Biochemist: The target is the crossover junction endodeoxyribonuclease RuvC from Chlamydiota.

Target sequence: MESKKGKIYLGIDPGTRVTGYGLVSFENNSYSALDYGCVRPPPALPLPDRYLILFDSVSSIIERFKPDAMAIETQFVSKNCGSALKLGMARGAIMVAARKLNIPLFEYSPTEAKKGIVGHGSASKEQVQKMVMHFLNLSEMPKPLDASDALSLALCAGLRAQHF

Starting binder sequence: MSEPELTLEQAREIAGADIDLLVYLESPSGWALVMLINKETEERIIIEQDGDLDDPEDREAFLAAVRAAVEELRR

Structure prediction before any mutation:
Amino acid sequence: MESKKGKIYLGIDPGTRVTGYGLVSFENNSYSALDYGCVRPPPALPLPDRYLILFDSVSSIIERFKPDAMAIETQFVSKNCGSALKLGMARGAIMVAARKLNIPLFEYSPTEAKKGIVGHGSASKEQVQKMVMHFLNLSEMPKPLDASDALSLALCAGLRAQHF
Amino acid sequence: MSEPELTLEQAREIAGADIDLLVYLESPSGWALVMLINKETEERIIIEQDGDLDDPEDREAFLAAVRAAVEELRR
Repeated sequence: MESKKGKIYLGIDPGTRVTGYGLVSFENNSYSALDYGCVRPPPALPLPDRYLILFDSVSSIIERFKPDAMAIETQFVSKNCGSALKLGMARGAIMVAARKLNIPLFEYSPTEAKKGIVGHGSASKEQVQKMVMHFLNLSEMPKPLDASDALSLALCAGLRAQHF
Repeated sequence: MSEPELTLEQAREIAGADIDLLVYLESPSGWALVMLINKETEERIIIEQDGDLDDPEDREAFLAAVRAAVEELRR
């Protein structure tokens, strides 16, 4: 039986055009960033093809890094119902990819993510970024913002798992 | 222009006007997923780029994969 040495957390920051991903490793009582980046389904493709690309991209990320859990941001209803529907469908494709590959899925609001990282939900963006850089031993936050937000979600999942 | 940018330009030249080459997943680590789409048939091939395009051998491997995908899409 192979012993389990560390945990890997995947964060996904879904968007209608750009979806961020981030991977955090917890090993030897410390966190590190394994990888991060973005998925940009070509905008000229029909919506179903763009959702298929999200599904396939998340599947590829999961197969490559074999995370122990995935964190995704909770969707809030916006003023624009059309944008909310498209975001919901994108989130659906992402969540199905995770569940088809048997990855546990956790949802966090922006407030819950800030609280998980900084200790309170009213933290400024700068306070959150400073703590993320501290935990992950980064000299600067990754760009673009979608990838750094995804890393924050991944870190939140790891921190919550270790404290509960 | 960086070597990775020049390599992508060469790949688009290989694909020509009839095949779109689209980078849809990318990481600062160099990992990328690239889609080639035949505009007429809508047939698609995915290429995973995991090498270092600052390395000539990895550049040539990537361009070879593009050529093979273009040949298949034009068959």

Structural biologist: All the structures and binding outcomes we discuss come from computational prediction, not from measurement.

Biochemist: The first trial is Leu25Ser, in the binder's first strand. What happens?

Structural biologist: Predicted binding is greatly reduced, so the starting design remains the incumbent, our best so far. Leu25 nestles among the target's Tyr21, Val39, Ser57 and Ile61, whereas with serine the binder cannot be placed reliably. A small polar side chain probably leaves that largely hydrophobic patch unfilled.

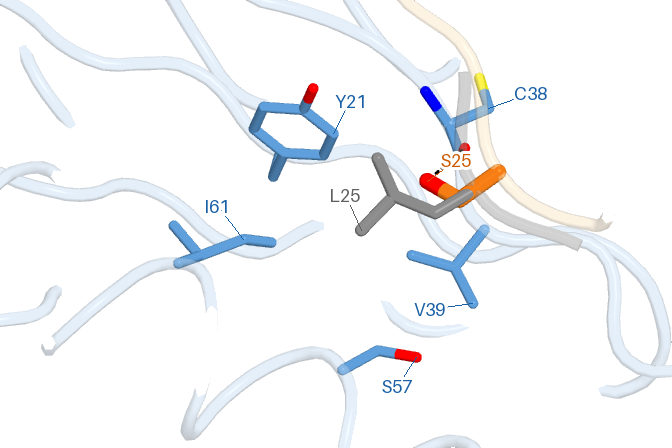
Leu25Ser, with the old side chain in gray, the new one in orange, and target residues including Tyr21, Val39 and Ile61 in blue. In every panel, a dashed line is a polar contact in that particular model; the text counts only contacts that most of the models share.

Biochemist: What about Tyr24Ile, next door?

Structural biologist: It outperforms the incumbent in silico and is carried forward. Isoleucine keeps tyrosine's backbone hydrogen bond to target Arg40 and its contact with Ile53, and adds Pro42. Elsewhere, binder Leu33 takes over from Leu25 against target Ser57, and binder Ile46 meets target Asp56. A compact, branched hydrophobe suits a strand and may let the surfaces settle together better.

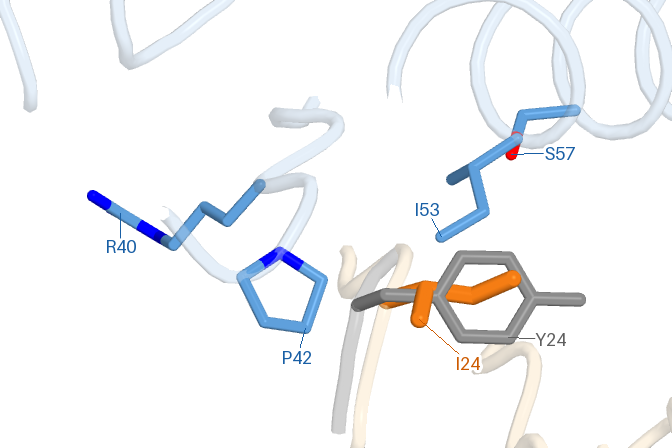
Tyr24Ile beside target Arg40, Pro42, Ile53 and Ser57.

Biochemist: And Ile24Trp at that same position?

Structural biologist: The modelled interaction gets much weaker, so isoleucine stays. Its contacts with target Arg40, Pro42 and Ile53 give way to an uncertain binding arrangement. Since tyrosine can be accommodated here, I suspect the trouble is the bulk of tryptophan's fused rings.

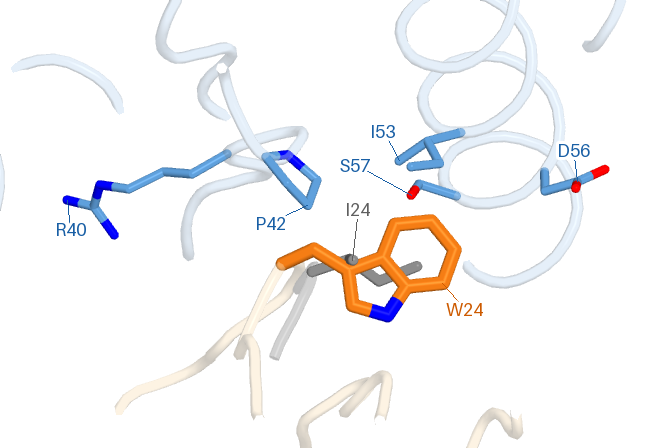
Ile24Trp with target residues including Arg40, Pro42 and Ile53.

Biochemist: How does Ser27Tyr fare, at the end of that strand?

Structural biologist: It is predicted to be very harmful and is dropped. Ser27 hydrogen-bonds to the target's Asp35 and the backbone of Tyr36. With tyrosine, no dependable complex emerges. Both side chains carry a hydroxyl, but the ring presumably holds it too far out and crowds the site.

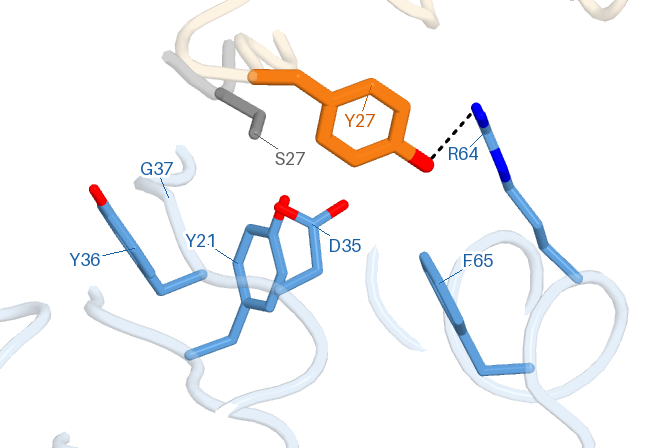
Ser27Tyr near target Tyr21, Asp35, Tyr36 and Arg64.

Biochemist: What does Ile24Glu do?

Structural biologist: Predicted affinity is far lower, and the incumbent stands. Glutamate retains the backbone bond to target Arg40 and still touches Ile53, but loses Pro42, while binder Ile46 parts from target Asp56. Placing a charge against nonpolar residues likely carries a cost for shedding water that nothing here repays.

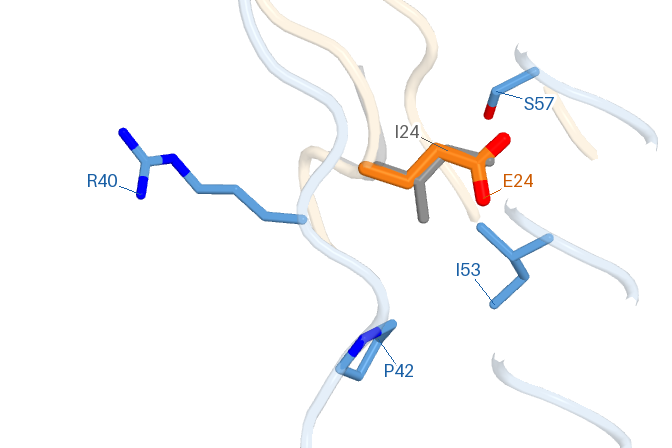
Ile24Glu alongside target Arg40, Pro42, Ile53 and Ser57.

Biochemist: Leu25Ile exchanges one isomer for another. How does it compare?

Structural biologist: It underperforms badly in silico, so leucine is kept. Isoleucine touches the same target residues, Tyr21, Val39 and Ile61. However, binder Glu26 loses its backbone hydrogen bond to target Cys38, and binder Ser27 loses its bond to the Tyr36 backbone. Branching closer to the main chain may push this stretch away from the target strand it pairs with.

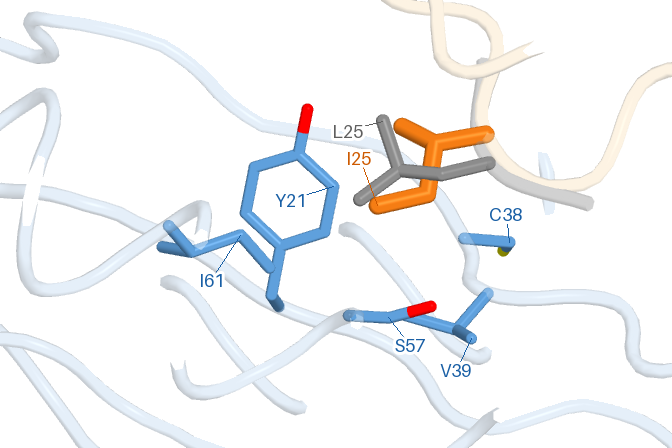
Leu25Ile among target Tyr21, Cys38, Val39 and Ile61.

Biochemist: Next is Leu22Tyr, earlier in the first strand.

Structural biologist: Predicted binding is improved, making this the incumbent, with Tyr24Ile still in place. Leucine and tyrosine both rest against Pro42 in a target loop, so no new partner explains the gain. Aromatic rings often stack favorably on proline, which could be the reason.

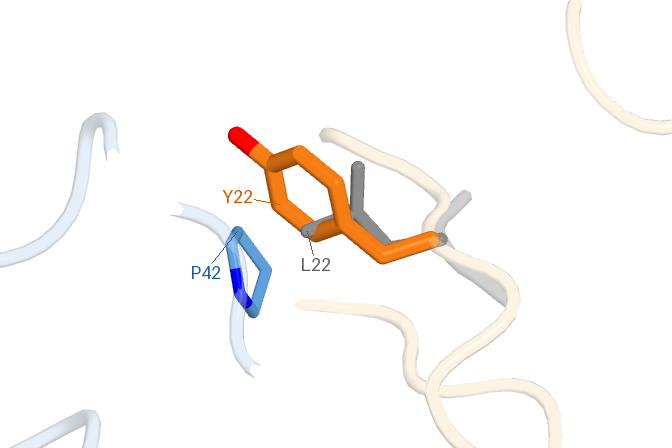
Leu22Tyr next to target Pro42.

Biochemist: What comes of Ser27Asn?

Structural biologist: The modelled interaction gets weaker, and serine stays. Asparagine still hydrogen-bonds to target Asp35 and adds a bond to Tyr21, but gives up the Tyr36 backbone. Binder Ser29 also loses its bond to Asp35, and binder Ile24 loses touch with target Pro42. Even a modestly larger polar group seems to disturb this network.

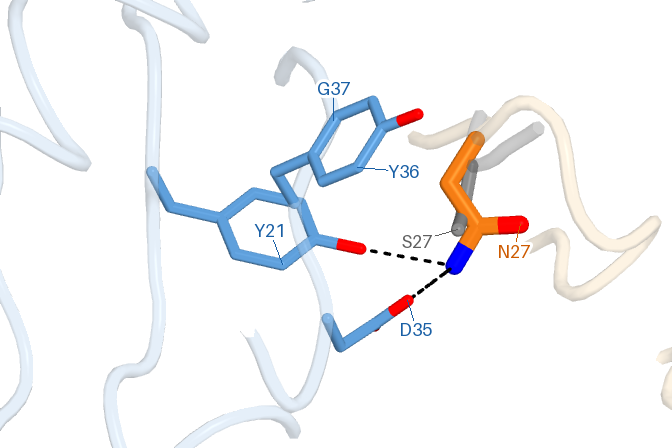
Ser27Asn with target Tyr21, Asp35, Tyr36 and Gly37.

Biochemist: Moving to the binder's second strand, what about Leu33Ser?

Structural biologist: Predicted affinity is much lower, so the edit is discarded. Leucine lies against Ser57 on a target helix, while serine finds no lasting partner. Contacts shift widely: binder Tyr22 and Met35 gain target Pro43 and Leu45, respectively, but binder Ser29, Ile46 and Glu48 lose their links to target Asp35, Asp56 and Arg64. Leucine may act as a support that sets how the binder's sheet sits on the helix.

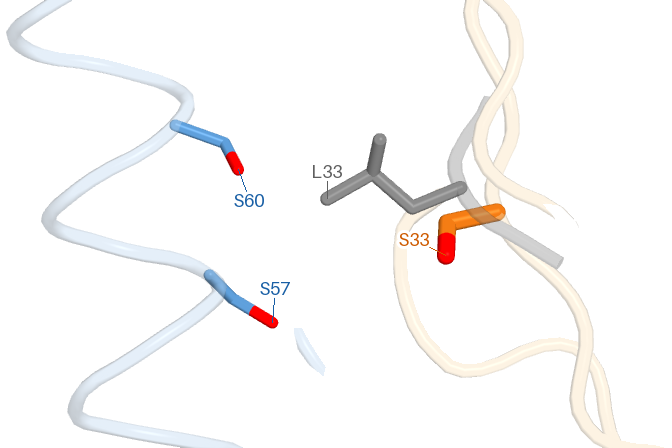
Leu33Ser opposite target Ser57 and Ser60.

Biochemist: And Val23Asp, back in the first strand?

Structural biologist: That edit is predicted to be harmful and is not kept. Either residue only grazes target Arg40, and binder Met35 actually gains a contact with target Pro42, so the contacts don't explain the decline. Aspartate is a poorer strand former than valine and might unsettle the binder itself.

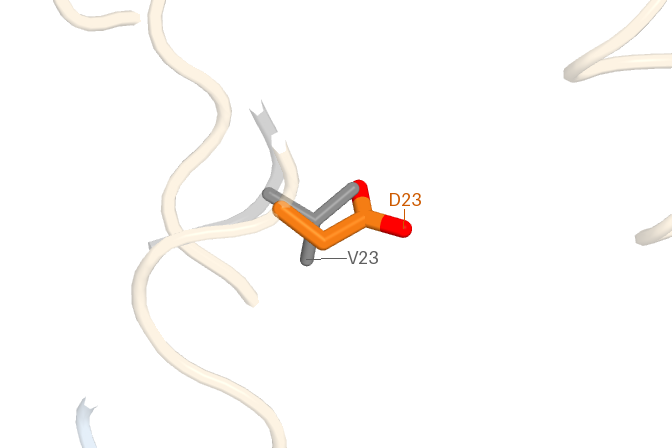
Val23Asp, with no target residue near enough to be drawn.

Biochemist: How does Ser27Arg turn out?

Structural biologist: It underperforms the incumbent by a wide margin in silico, so Ser27 remains. Arginine forms a salt bridge with target Asp35, but lacks serine's bond to the Tyr36 backbone and brings its positive charge close to target Arg64. Binder Ser29 lets go of Asp35, and binder Trp31 loses target Tyr21 and Ile61. Crowding and repulsion probably outweigh the new attraction.

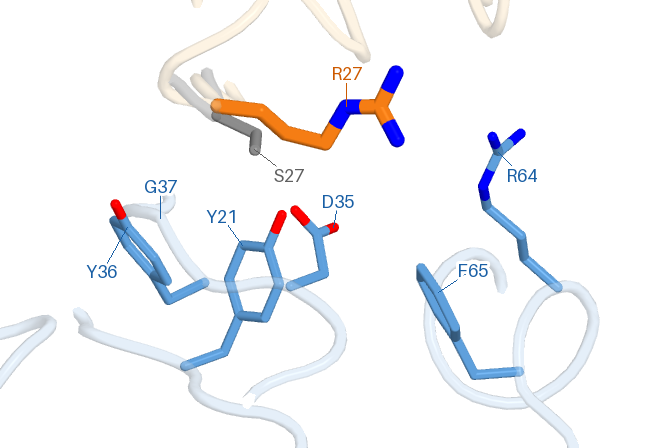
Ser27Arg amid target Tyr21, Asp35, Tyr36 and Arg64.

Biochemist: What is the effect of Glu48Val, in the third strand?

Structural biologist: Predicted binding is essentially unchanged, and the incumbent keeps glutamate. Its salt bridge with target Arg64 becomes a glancing contact with valine. Meanwhile, binder Trp31 trades its packing against target Tyr21 for hydrogen bonds to Tyr21 and Asp35. Those may compensate, or the bridge may contribute little, perhaps because binder Asp50 also pairs with Arg64.

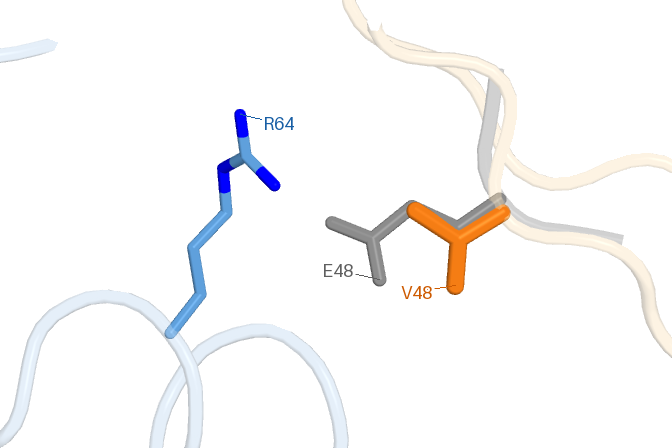
Glu48Val beside target Arg64.

Biochemist: What about Asp52Pro, in a binder loop?

Structural biologist: It is predicted to be helpful and joins Leu22Tyr and Tyr24Ile in the incumbent. Neither aspartate nor proline touches the target consistently, so the contacts offer no explanation. Proline restricts backbone motion and might steady the loop that holds binder Asp50, but that is conjecture.

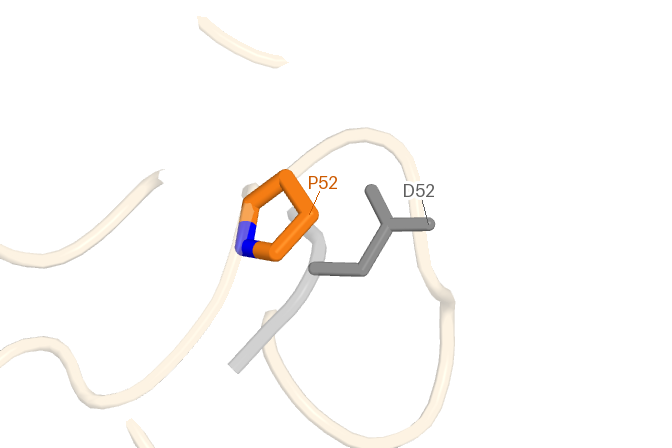
Asp52Pro, with no target residue close enough to appear.

Biochemist: How does the design respond to Trp31Leu, in the second strand?

Structural biologist: The modelled interaction gets far weaker, so tryptophan is retained. Its rings span the target's Tyr21, Ser60, Ile61, Arg64 and Phe65, of which leucine reaches only Arg64. Binder Glu26 and Ser27 also lose their hydrogen bonds to the target backbone, and binder Leu33 loses target Ser60. The broad side chain appears to brace the binder where the target's strands and helix meet.

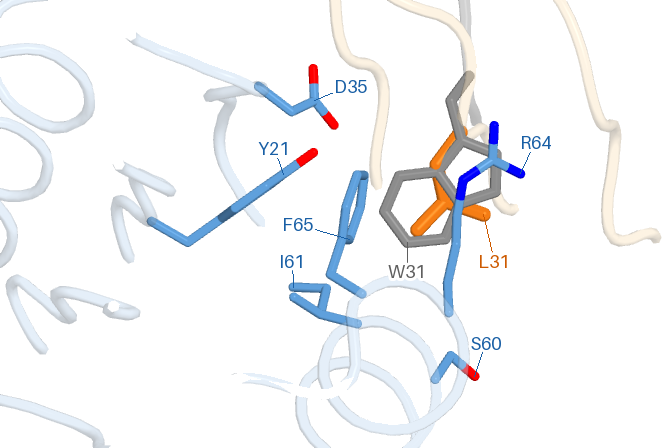
Trp31Leu against target Tyr21, Ser60, Ile61, Arg64 and Phe65.

Biochemist: And Glu26Phe, in the first strand?

Structural biologist: Predicted affinity is lower, leaving the incumbent in place. The backbone hydrogen bond to target Cys38 survives, as it needs no particular side chain. Farther off, binder Leu33 and Ile46 lose target Ser60 and Asp56, respectively. The sheet may sit differently on the helix, though the local contacts don't show why.

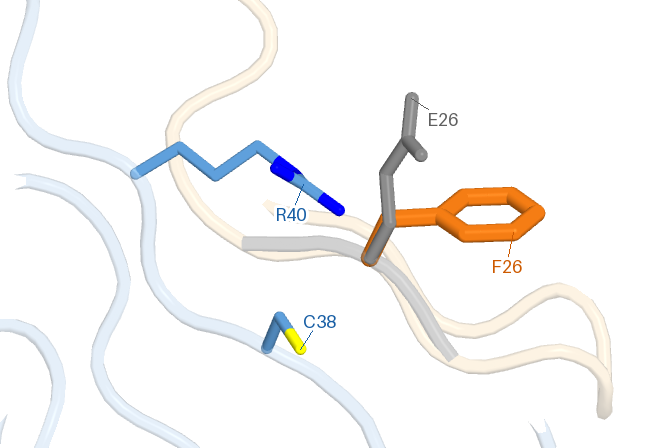
Glu26Phe near target Cys38 and Arg40.

Biochemist: What happens with Leu25Lys?

Structural biologist: Predicted binding is sharply reduced, and leucine stays. Lysine's long chain preserves the contacts with target Tyr21, Val39 and Ile61, and it even hydrogen-bonds to Tyr21. Yet binder Trp31 loses Tyr21, and binder Leu33 loses target Ser60. The added bond probably cannot pay for putting a charge in a hydrophobic patch and disturbing its neighbors.

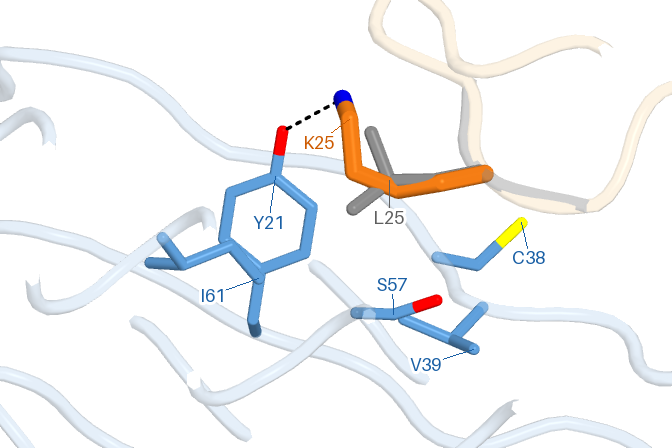
Leu25Lys among target Tyr21, Val39, Ser57 and Ile61.

Biochemist: Which design is best overall?

Structural biologist: The one carrying Leu22Tyr, Tyr24Ile and Asp52Pro, which far outperforms the starting design in silico and has a confidently predicted interface.

Its sequence is: MSEPELTLEQAREIAGADIDLYVILESPSGWALVMLINKETEERIIIEQDGPLDDPEDREAFLAAVRAAVEELRR

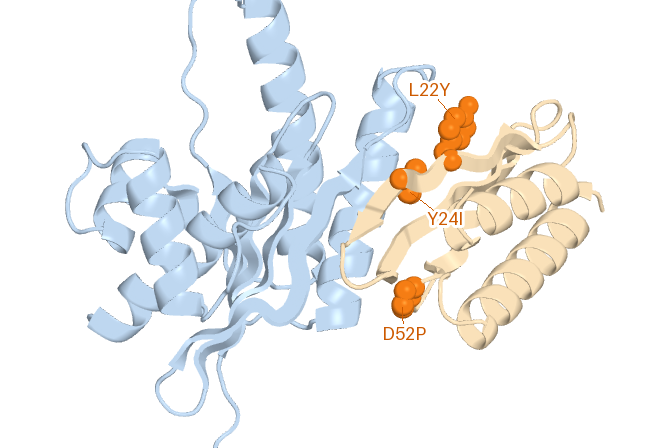
The whole final complex, with the target in pale blue, the binder in pale orange, and the side chains changed by Leu22Tyr, Tyr24Ile and Asp52Pro as orange spheres.

Biochemist: So what does this target want from a binder?

Structural biologist: The predictions favor a binder strand whose positions 24 and 26 pair with the backbone of target Arg40 and Cys38. Along it, they prefer tyrosine at 22 against target Pro42, a compact hydrophobe such as isoleucine at 24, and specifically leucine at 25 for the target's Tyr21, Val39 and Ile61. A small serine at 27 suits target Asp35 and the Tyr36 backbone. From the second strand, broad Trp31 and hydrophobic Leu33 cover the target helix. Proline is favored at 52 without steady contact, while the Glu48 salt bridge looks dispensable.

They argue against charge at binder positions 24 and 25, tryptophan at 24, larger side chains at 27, and smaller ones at 25, 31 or 33, and less strongly against aspartate at 23 and phenylalanine at 26. Avoid gaining a hydrogen bond or salt bridge at the expense of the strand pairing and the packing around it.